# An antibody Fv against methionine–tRNA ligase

The surface covered on methionine–tRNA ligase consisted mainly of β-strands and loops. It mixed charged and small polar side chains with aliphatic ones and took in a proline-rich stretch near the C terminus. All structures and outcomes described here were computed, not measured, with each mutation judged by how a structure prediction model rated the interface.

Target sequence: MERINYEDFKKVNLKIATIRSAINIDKSKNLIKLQIDLGTEERQILAGIKQYYKPEDLVGKQIVVVTNLKPATLMGEKSDGMLLAADIDGEPILLNLDKPVPPGTEVK

Starting Fv: VH: QVQLVQSGAEVKKPGASVKVSCKAFGYDFYLHTMHWVRQAPGQGLEWVGWIRGDNGITNYAQKFQGRVTMTRDTSISTAYMELSRLRSDDTAVYYCARQNIGTYGLDIWGQGTMVTVSS VL: DIQMTQSPSSVSASVGDRVTIACRASESISQLVNWYQQRPGKAPQLLIYAASFLQSGVPSRFSGSGSGTDFTLTINSLQPEDFATYYCQQYKNYIWTFGGGTKLEIK

A model of the two together, with the target as the first chain:
Amino acid sequence: MERINYEDFKKVNLKIATIRSAINIDKSKNLIKLQIDLGTEERQILAGIKQYYKPEDLVGKQIVVVTNLKPATLMGEKSDGMLLAADIDGEPILLNLDKPVPPGTEVK
Amino acid sequence: QVQLVQSGAEVKKPGASVKVSCKAFGYDFYLHTMHWVRQAPGQGLEWVGWIRGDNGITNYAQKFQGRVTMTRDTSISTAYMELSRLRSDDTAVYYCARQNIGTYGLDIWGQGTMVTVSS
Amino acid sequence: DIQMTQSPSSVSASVGDRVTIACRASESISQLVNWYQQRPGKAPQLLIYAASFLQSGVPSRFSGSGSGTDFTLTINSLQPEDFATYYCQQYKNYIWTFGGGTKLEIK
Repeated sequence: MERINYEDFKKVNLKIATIRSAINIDKSKNLIKLQIDLGTEERQILAGIKQYYKPEDLVGKQIVVVTNLKPATLMGEKSDGMLLAADIDGEPILLNLDKPVPPGTEVK
Repeated sequence: QVQLVQSGAEVKKPGASVKVSCKAFGYDFYLHTMHWVRQAPGQGLEWVGWIRGDNGITNYAQKFQGRVTMTRDTSISTAYMELSRLRSDDTAVYYCARQNIGTYGLDIWGQGTMVTVSS
Repeated sequence: DIQMTQSPSSVSASVGDRVTIACRASESISQLVNWYQQRPGKAPQLLIYAASFLQSGVPSRFSGSGSGTDFTLTINSLQPEDFATYYCQQYKNYIWTFGGGTKLEIK
């Protein structure tokens, strides 16, 4: 198992976001479009969780987001971040907080 | 029970300032954003601004920028709105309202504080 | 600031009627609209959040729809207690705005 320095880990910016809206992407089997609040800014991200989560169950949920990834375009939609989930054989399980925190709270 | 209790009615002269308080009960004040919304007699709702409970960061509607200051004291779960250089068209009921963490709706409102500005 | 334009400004209707109130945003706001009811002499109450979700305790005769710029609030089978003013409100960014309101009067 390759080990990394703490300085390498610090390059990854992790924050808590609150999902403000969630909309299925019609042409995608897997993607949901999320509008998220990061405390100091709002963003759109795409997440490959459509087969496992309904939009109505996502609104108001707090998620862990990688905030310093280069933006991407998928299915004609912009994605400016990536949510983190546990992976069980390709099934994403969203990470939950045991209690709510303000949007934009750093994860370290 | 969750509720917001505001300070009493104020009568002010033009050019004065007013400071309205809003005390929160029954929920974690630190984790929530408090909004202020006003309503002139016979008129619609007008958003004034908000303040975060955790860090005191504020945002104000453009028309109030430079005249409004929002603060809070987390030790007594109380938010404040101060409006300076009052004029007669500032006569309104001023409400505080809690932003729900999940829905982002203003789900709990104070009873309102009437501020009357007259010479 | 994002402008929210409500129409009509007032409407008269009878108990049992279906009433639709419209709200238009000056730019696309996804689903980031709340709806409020204000009865005379009372503070506003949240009815609908995220364009279409009913707040806890709100009767099912209320519904909301829309995405982008055009939003509606519908009241099916109007009741006497629904006599009130209704407001839409956007929260797309950190500067919030209300629509001008729609006064619903019972004939």

HC and LC mark residues of the binder's heavy and light chains. Numbering is sequential along each chain and follows no antibody scheme.

## The light-chain loops and CDR-H2

LC p.Tyr94Gly, in CDR-L3, ranked worse than the starting Fv, the first parent sequence. It removed a large aromatic side chain and allowed the backbone more freedom. Neither molecule could be placed reliably on the target, so no particular contact could be blamed.

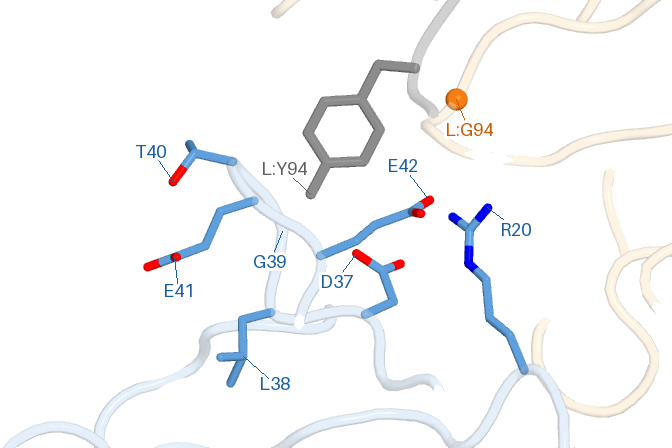
LC p.Tyr94Gly is shown with the old side chain in gray, the new residue in orange, and target Arg20 and Asp37 to Glu42 in blue. The close-ups each come from a single predicted structure, whose polar contacts are dashed; the description keeps to bonds found in a majority of the models.

LC p.Tyr94Thr was predicted to impair binding. Threonine kept a hydroxyl but set it on a short, branched side chain, and the binding mode remained uncertain.

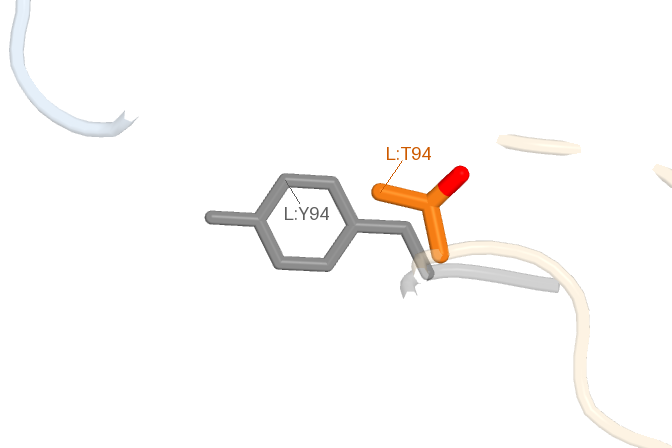
LC p.Tyr94Thr is shown with the old binder laid onto the new pose and no target residue close enough to draw.

For LC p.Tyr94Lys, the predicted effect was negative, again without a dependable pose. Tyrosine had thus outranked a minimal residue, a small polar one and a flexible cation, which suggested that its ring was useful.

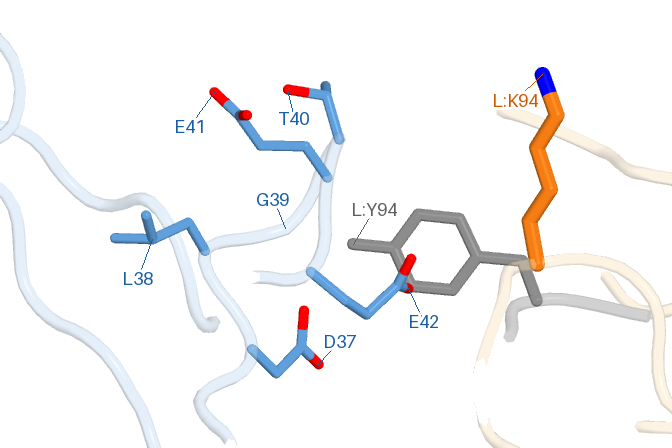
LC p.Tyr94Lys is shown beside target Asp37 to Glu42.

In CDR-L1, LC p.Leu32Thr ranked worse. The side chain became smaller and more polar, but the complex was too uncertain to show why that mattered.

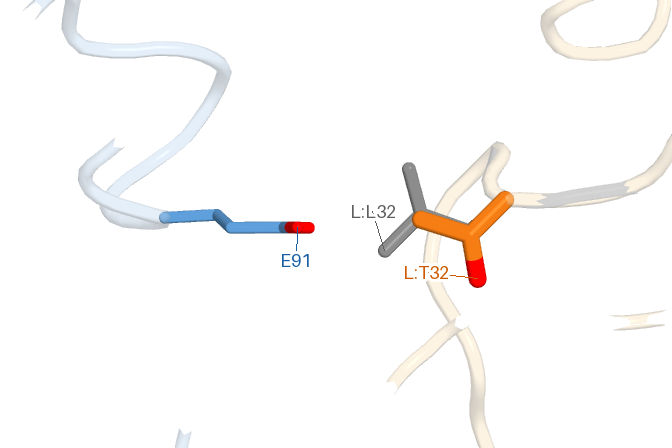
LC p.Leu32Thr is shown near target Glu91, with the old binder laid onto the new pose.

The LC p.Gln31Asn variant was expected to be a weaker binder. It kept the amide at this CDR-L1 position while shortening its reach by one methylene, and no trustworthy contacts were available to interpret.

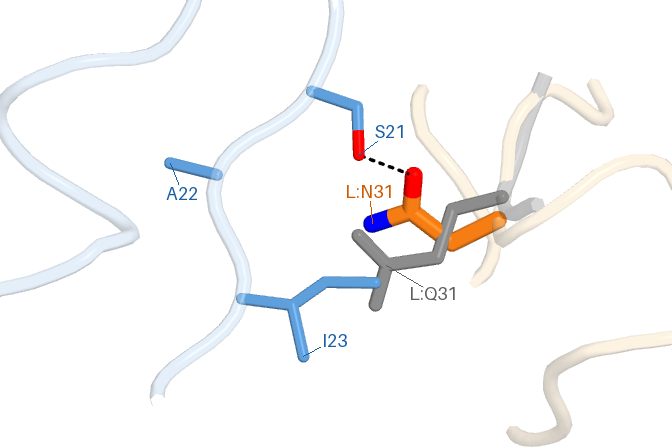
LC p.Gln31Asn appears with target Ser21, Ala22 and Ile23.

HC p.Arg52Ser, in CDR-H2, was predicted to be damaging. A long, charged hydrogen-bond donor gave way to a short, neutral one, and the Fv's placement was still unresolved. The starting Fv remained the parent sequence.

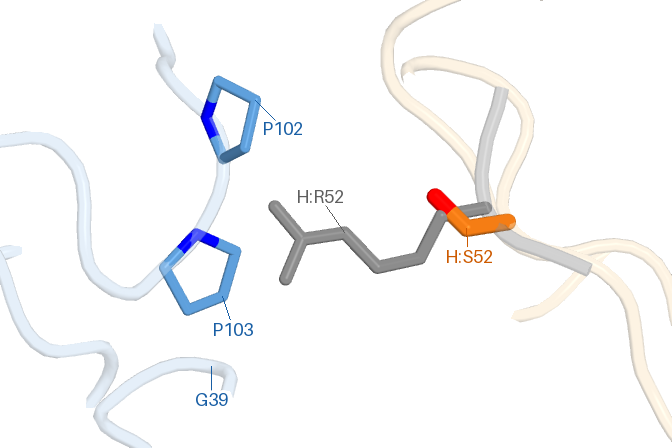
HC p.Arg52Ser appears with target Gly39, Pro102 and Pro103.

## Around target Arg20 and Pro100

LC p.Tyr91Ser, in CDR-L3, ranked far better and was carried forward in the parent sequence. The model now gave a well-defined complex, in which LC Ser91 held target Arg20 through both backbone and side-chain hydrogen bonding. A small hydroxyl-bearing residue can accept a hydrogen bond from arginine while leaving room for it. The tyrosine ring may have crowded this spot, although the earlier pose was too doubtful to confirm that.

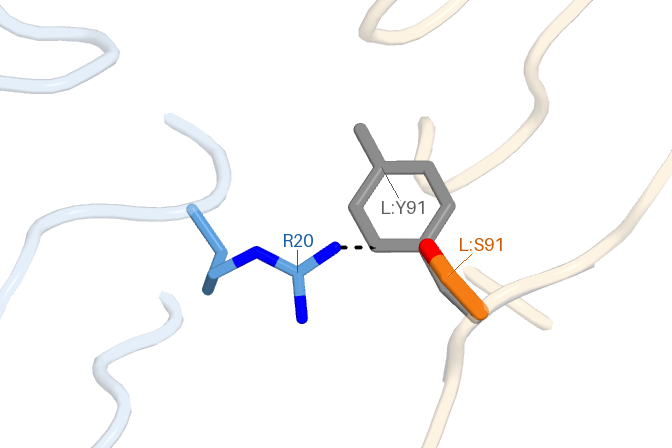
LC p.Tyr91Ser is shown beside target Arg20.

HC p.Ile101Leu, in CDR-H3, was predicted to be tolerated, with essentially no change in rank. Both isomers rested against target Pro100, apparently offering equivalent nonpolar surfaces. An added contact between HC Leu31 and target Val101 brought no clear benefit, and isoleucine was kept.

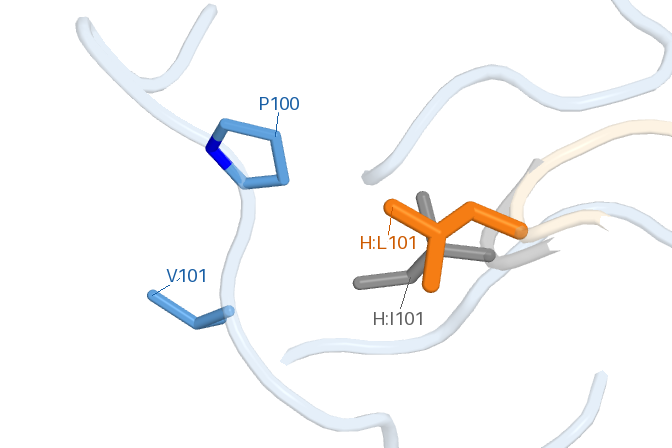
HC p.Ile101Leu is shown with target Pro100 and Val101.

LC p.Ala50Asp, in CDR-L2, was predicted to impair binding severely. Like alanine, the aspartate only grazed target Arg20 and Val59, and it formed no salt bridge with the arginine. Nearby, LC Ser30 lost its hydrogen bond to target Ser21, while LC Gln31 and LC Phe53 lost their packing against target Ile23 and Val59, respectively. A carboxylate is costly to desolvate without a good partner, and accommodating it may have displaced the light-chain loops.

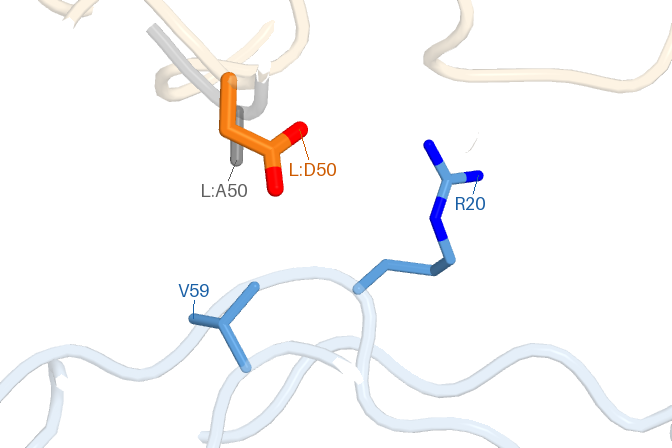
LC p.Ala50Asp appears with target Arg20 and Val59.

HC p.Gly102Leu, in CDR-H3, was predicted to be advantageous and joined the parent sequence. Glycine had made only marginal contact with target Thr18 and Gly60, whereas leucine lay against target Gly60, Gln62 and Pro100. HC Ile101 also reached target Val101, and LC Gln31 gained a hydrogen bond to the backbone of target Ala22. The branched hydrocarbon probably filled vacant space between the strand and the proline-rich loop.

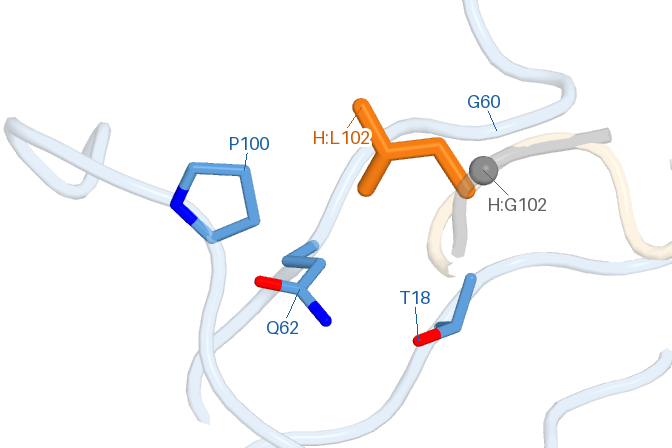
HC p.Gly102Leu is shown among target Thr18, Gly60, Gln62 and Pro100.

## The target segment from Asp37 to Glu42

LC p.Lys92Arg, in CDR-L3, ranked worse than the updated parent sequence. Neither cation did more than brush target Glu42, so the bulkier guanidinium earned no salt bridge. LC Gln31 lost a hydrogen bond to target Ser21, a possible indirect cost of this conservative exchange.

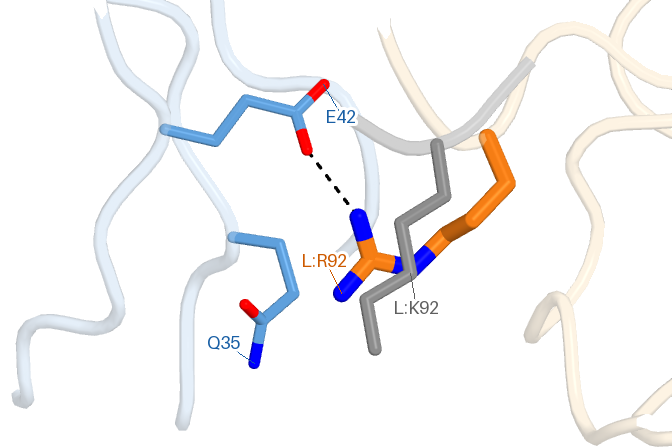
LC p.Lys92Arg appears with target Gln35 and Glu42.

The HC p.Tyr104Glu variant was expected to be a far weaker binder. This CDR-H3 tyrosine had packed against target Thr18, Arg20 and Asp37 and formed a hydrogen bond with the aspartate. With glutamate, the model no longer settled on a binding mode. The mutation removed a broad ring and would have brought a negative charge close to target Asp37, and either change could have contributed.

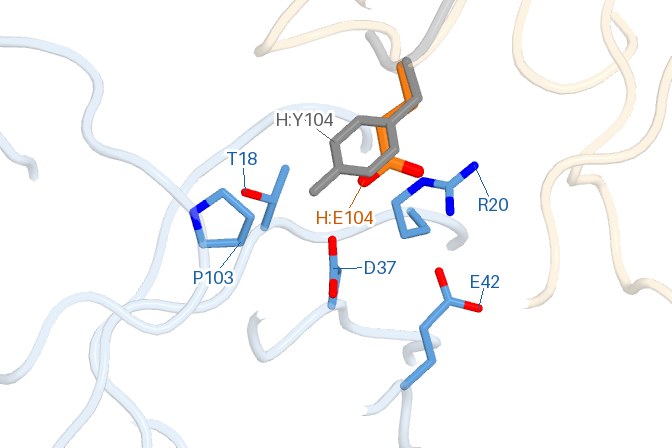
HC p.Tyr104Glu is laid onto the earlier design's pose, with target Thr18, Arg20, Asp37, Glu42 and Pro103.

For HC p.Arg52Val, the predicted effect was strongly negative. Arginine had formed hydrogen bonds to the backbone of target Gly39 and Pro103, but valine made no persistent contact, and HC Asp54 no longer packed against target Pro102. Exposed backbone carbonyls suit a long hydrogen-bond donor. Insufficient reach could therefore explain both this result and the earlier one with serine.

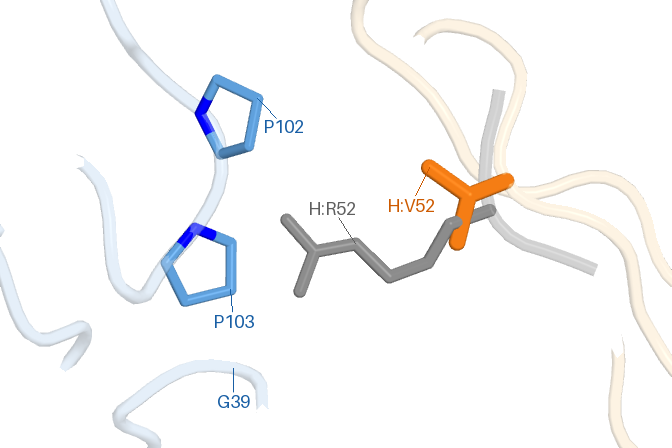
HC p.Arg52Val is shown with target Gly39, Pro102 and Pro103.

## The proline-rich loop and the light-chain flank

HC p.Ile101Leu, now made next to HC Leu102, ranked about the same as the parent sequence and was not retained. Either isomer covered target Pro100 and Val101, although LC Gln31 lost its packing against target Ser21 in the variant. In both backgrounds, the position seemed indifferent to where the aliphatic side chain branched.

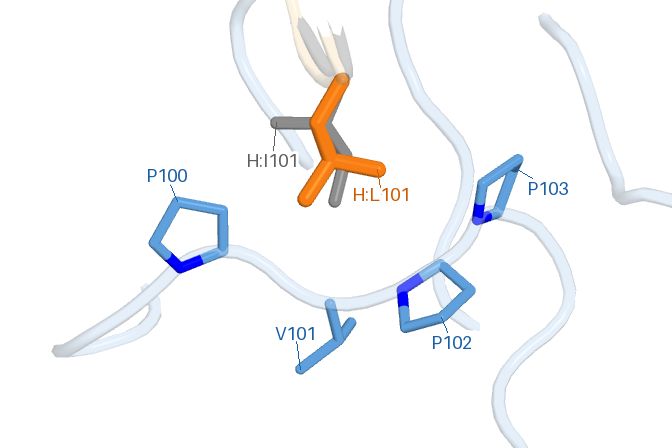
HC p.Ile101Leu is shown along target Pro100 to Pro103.

LC p.Leu32Arg was predicted to be highly damaging. Leucine had lain against target Arg20, whereas the variant could not be positioned with confidence. Repulsion between the arginines, or simple crowding, was a plausible cause. Together with the threonine result, this pointed to a preference for a medium-sized nonpolar side chain, even opposite a charged residue.

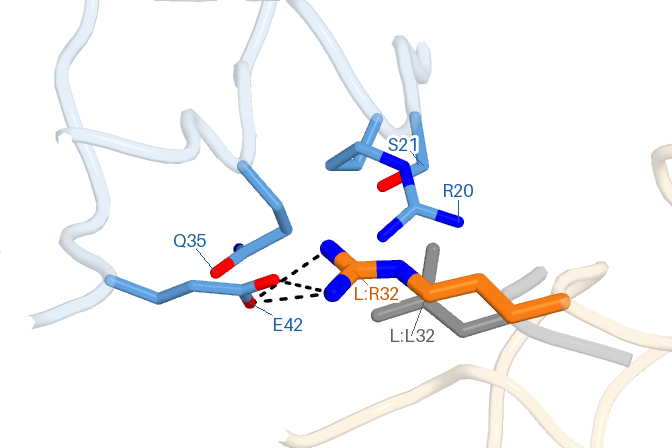
LC p.Leu32Arg appears with target Arg20, Ser21, Gln35 and Glu42.

In CDR-L2, LC p.Phe53Leu had a neutral predicted effect, and phenylalanine was kept. The ring had spanned target Glu56 and Val59, while leucine reached only Val59, and LC Gln31 again lost its packing against target Ser21. Nonpolar contact with the valine appeared to be sufficient here.

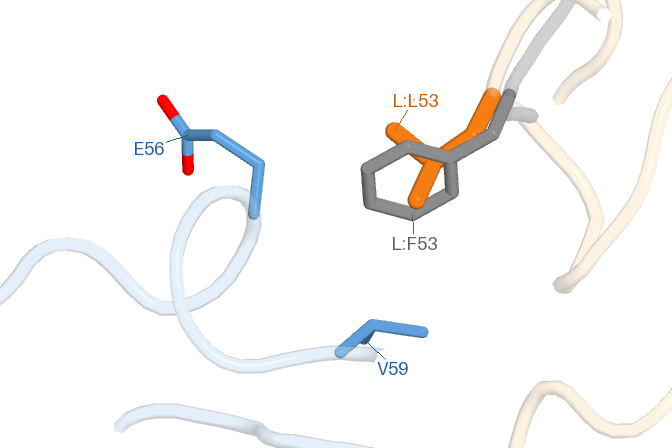
LC p.Phe53Leu is shown with target Glu56 and Val59.

HC p.Asp54Trp, in CDR-H2, was predicted to improve binding and was carried forward. Aspartate had touched target Pro102, and tryptophan extended the packing to Pro103. HC Arg52 gave up its hydrogen bond to the backbone of target Pro103 but gained packing against target Gly39. Proline rings associate well with aromatic faces, so the indole probably suited this nonpolar patch better than a carboxylate had.

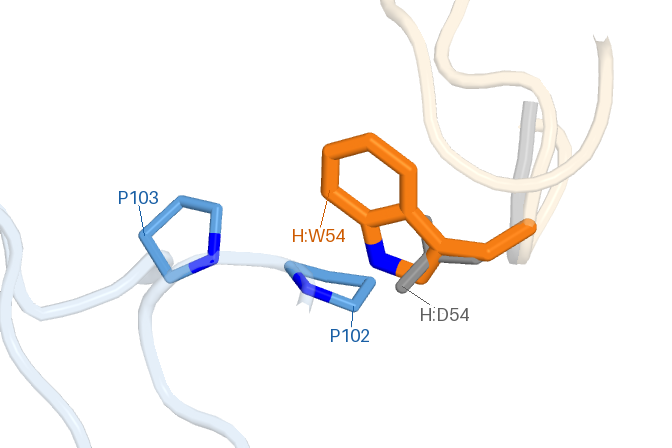
HC p.Asp54Trp is shown beside target Pro102 and Pro103.

## The interface as a whole

The best-ranked design combined LC p.Tyr91Ser with HC p.Gly102Leu/p.Asp54Trp. It ranked far better than the starting Fv, and its interface was predicted with confidence.

Final Fv: VH: QVQLVQSGAEVKKPGASVKVSCKAFGYDFYLHTMHWVRQAPGQGLEWVGWIRGWNGITNYAQKFQGRVTMTRDTSISTAYMELSRLRSDDTAVYYCARQNILTYGLDIWGQGTMVTVSS VL: DIQMTQSPSSVSASVGDRVTIACRASESISQLVNWYQQRPGKAPQLLIYAASFLQSGVPSRFSGSGSGTDFTLTINSLQPEDFATYYCQQSKNYIWTFGGGTKLEIK

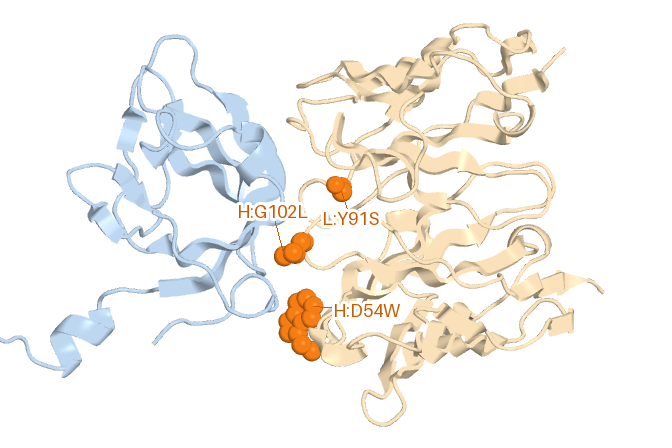
The whole final complex is shown with the target in pale blue, the binder in pale orange and the side chains that differ from the start as orange spheres.

Around target Arg20, the predictions favored uncharged partners: a small hydrogen-bonding serine at LC 91, a nonpolar leucine at LC 32, and a tyrosine at HC 104 that also bonded to target Asp37. LC Tyr94 lay along target Asp37 and Thr40 to Glu42 in the final complex, with hydrogen bonds to Asp37 and to the backbone of Gly39 and Glu41, which may explain why its replacements all ranked worse. LC Ser30 and LC Gln31 added hydrogen bonds to target Ser21.

At the target's proline-rich loop, the predictions favored nonpolar coverage, with isoleucine or leucine at HC 101, leucine at HC 102 and a broad aromatic ring at HC 54. Alongside these, they preferred a long donor at HC 52 to reach the backbone of target Gly39.

They argued against tyrosine at LC 91, shorter side chains at HC 52 or LC 31, arginine at LC 32 or LC 92, and acidic residues at LC 50 or HC 104. Despite the target's charges, the predictions favored close packing and well-placed hydrogen bonds over added charge.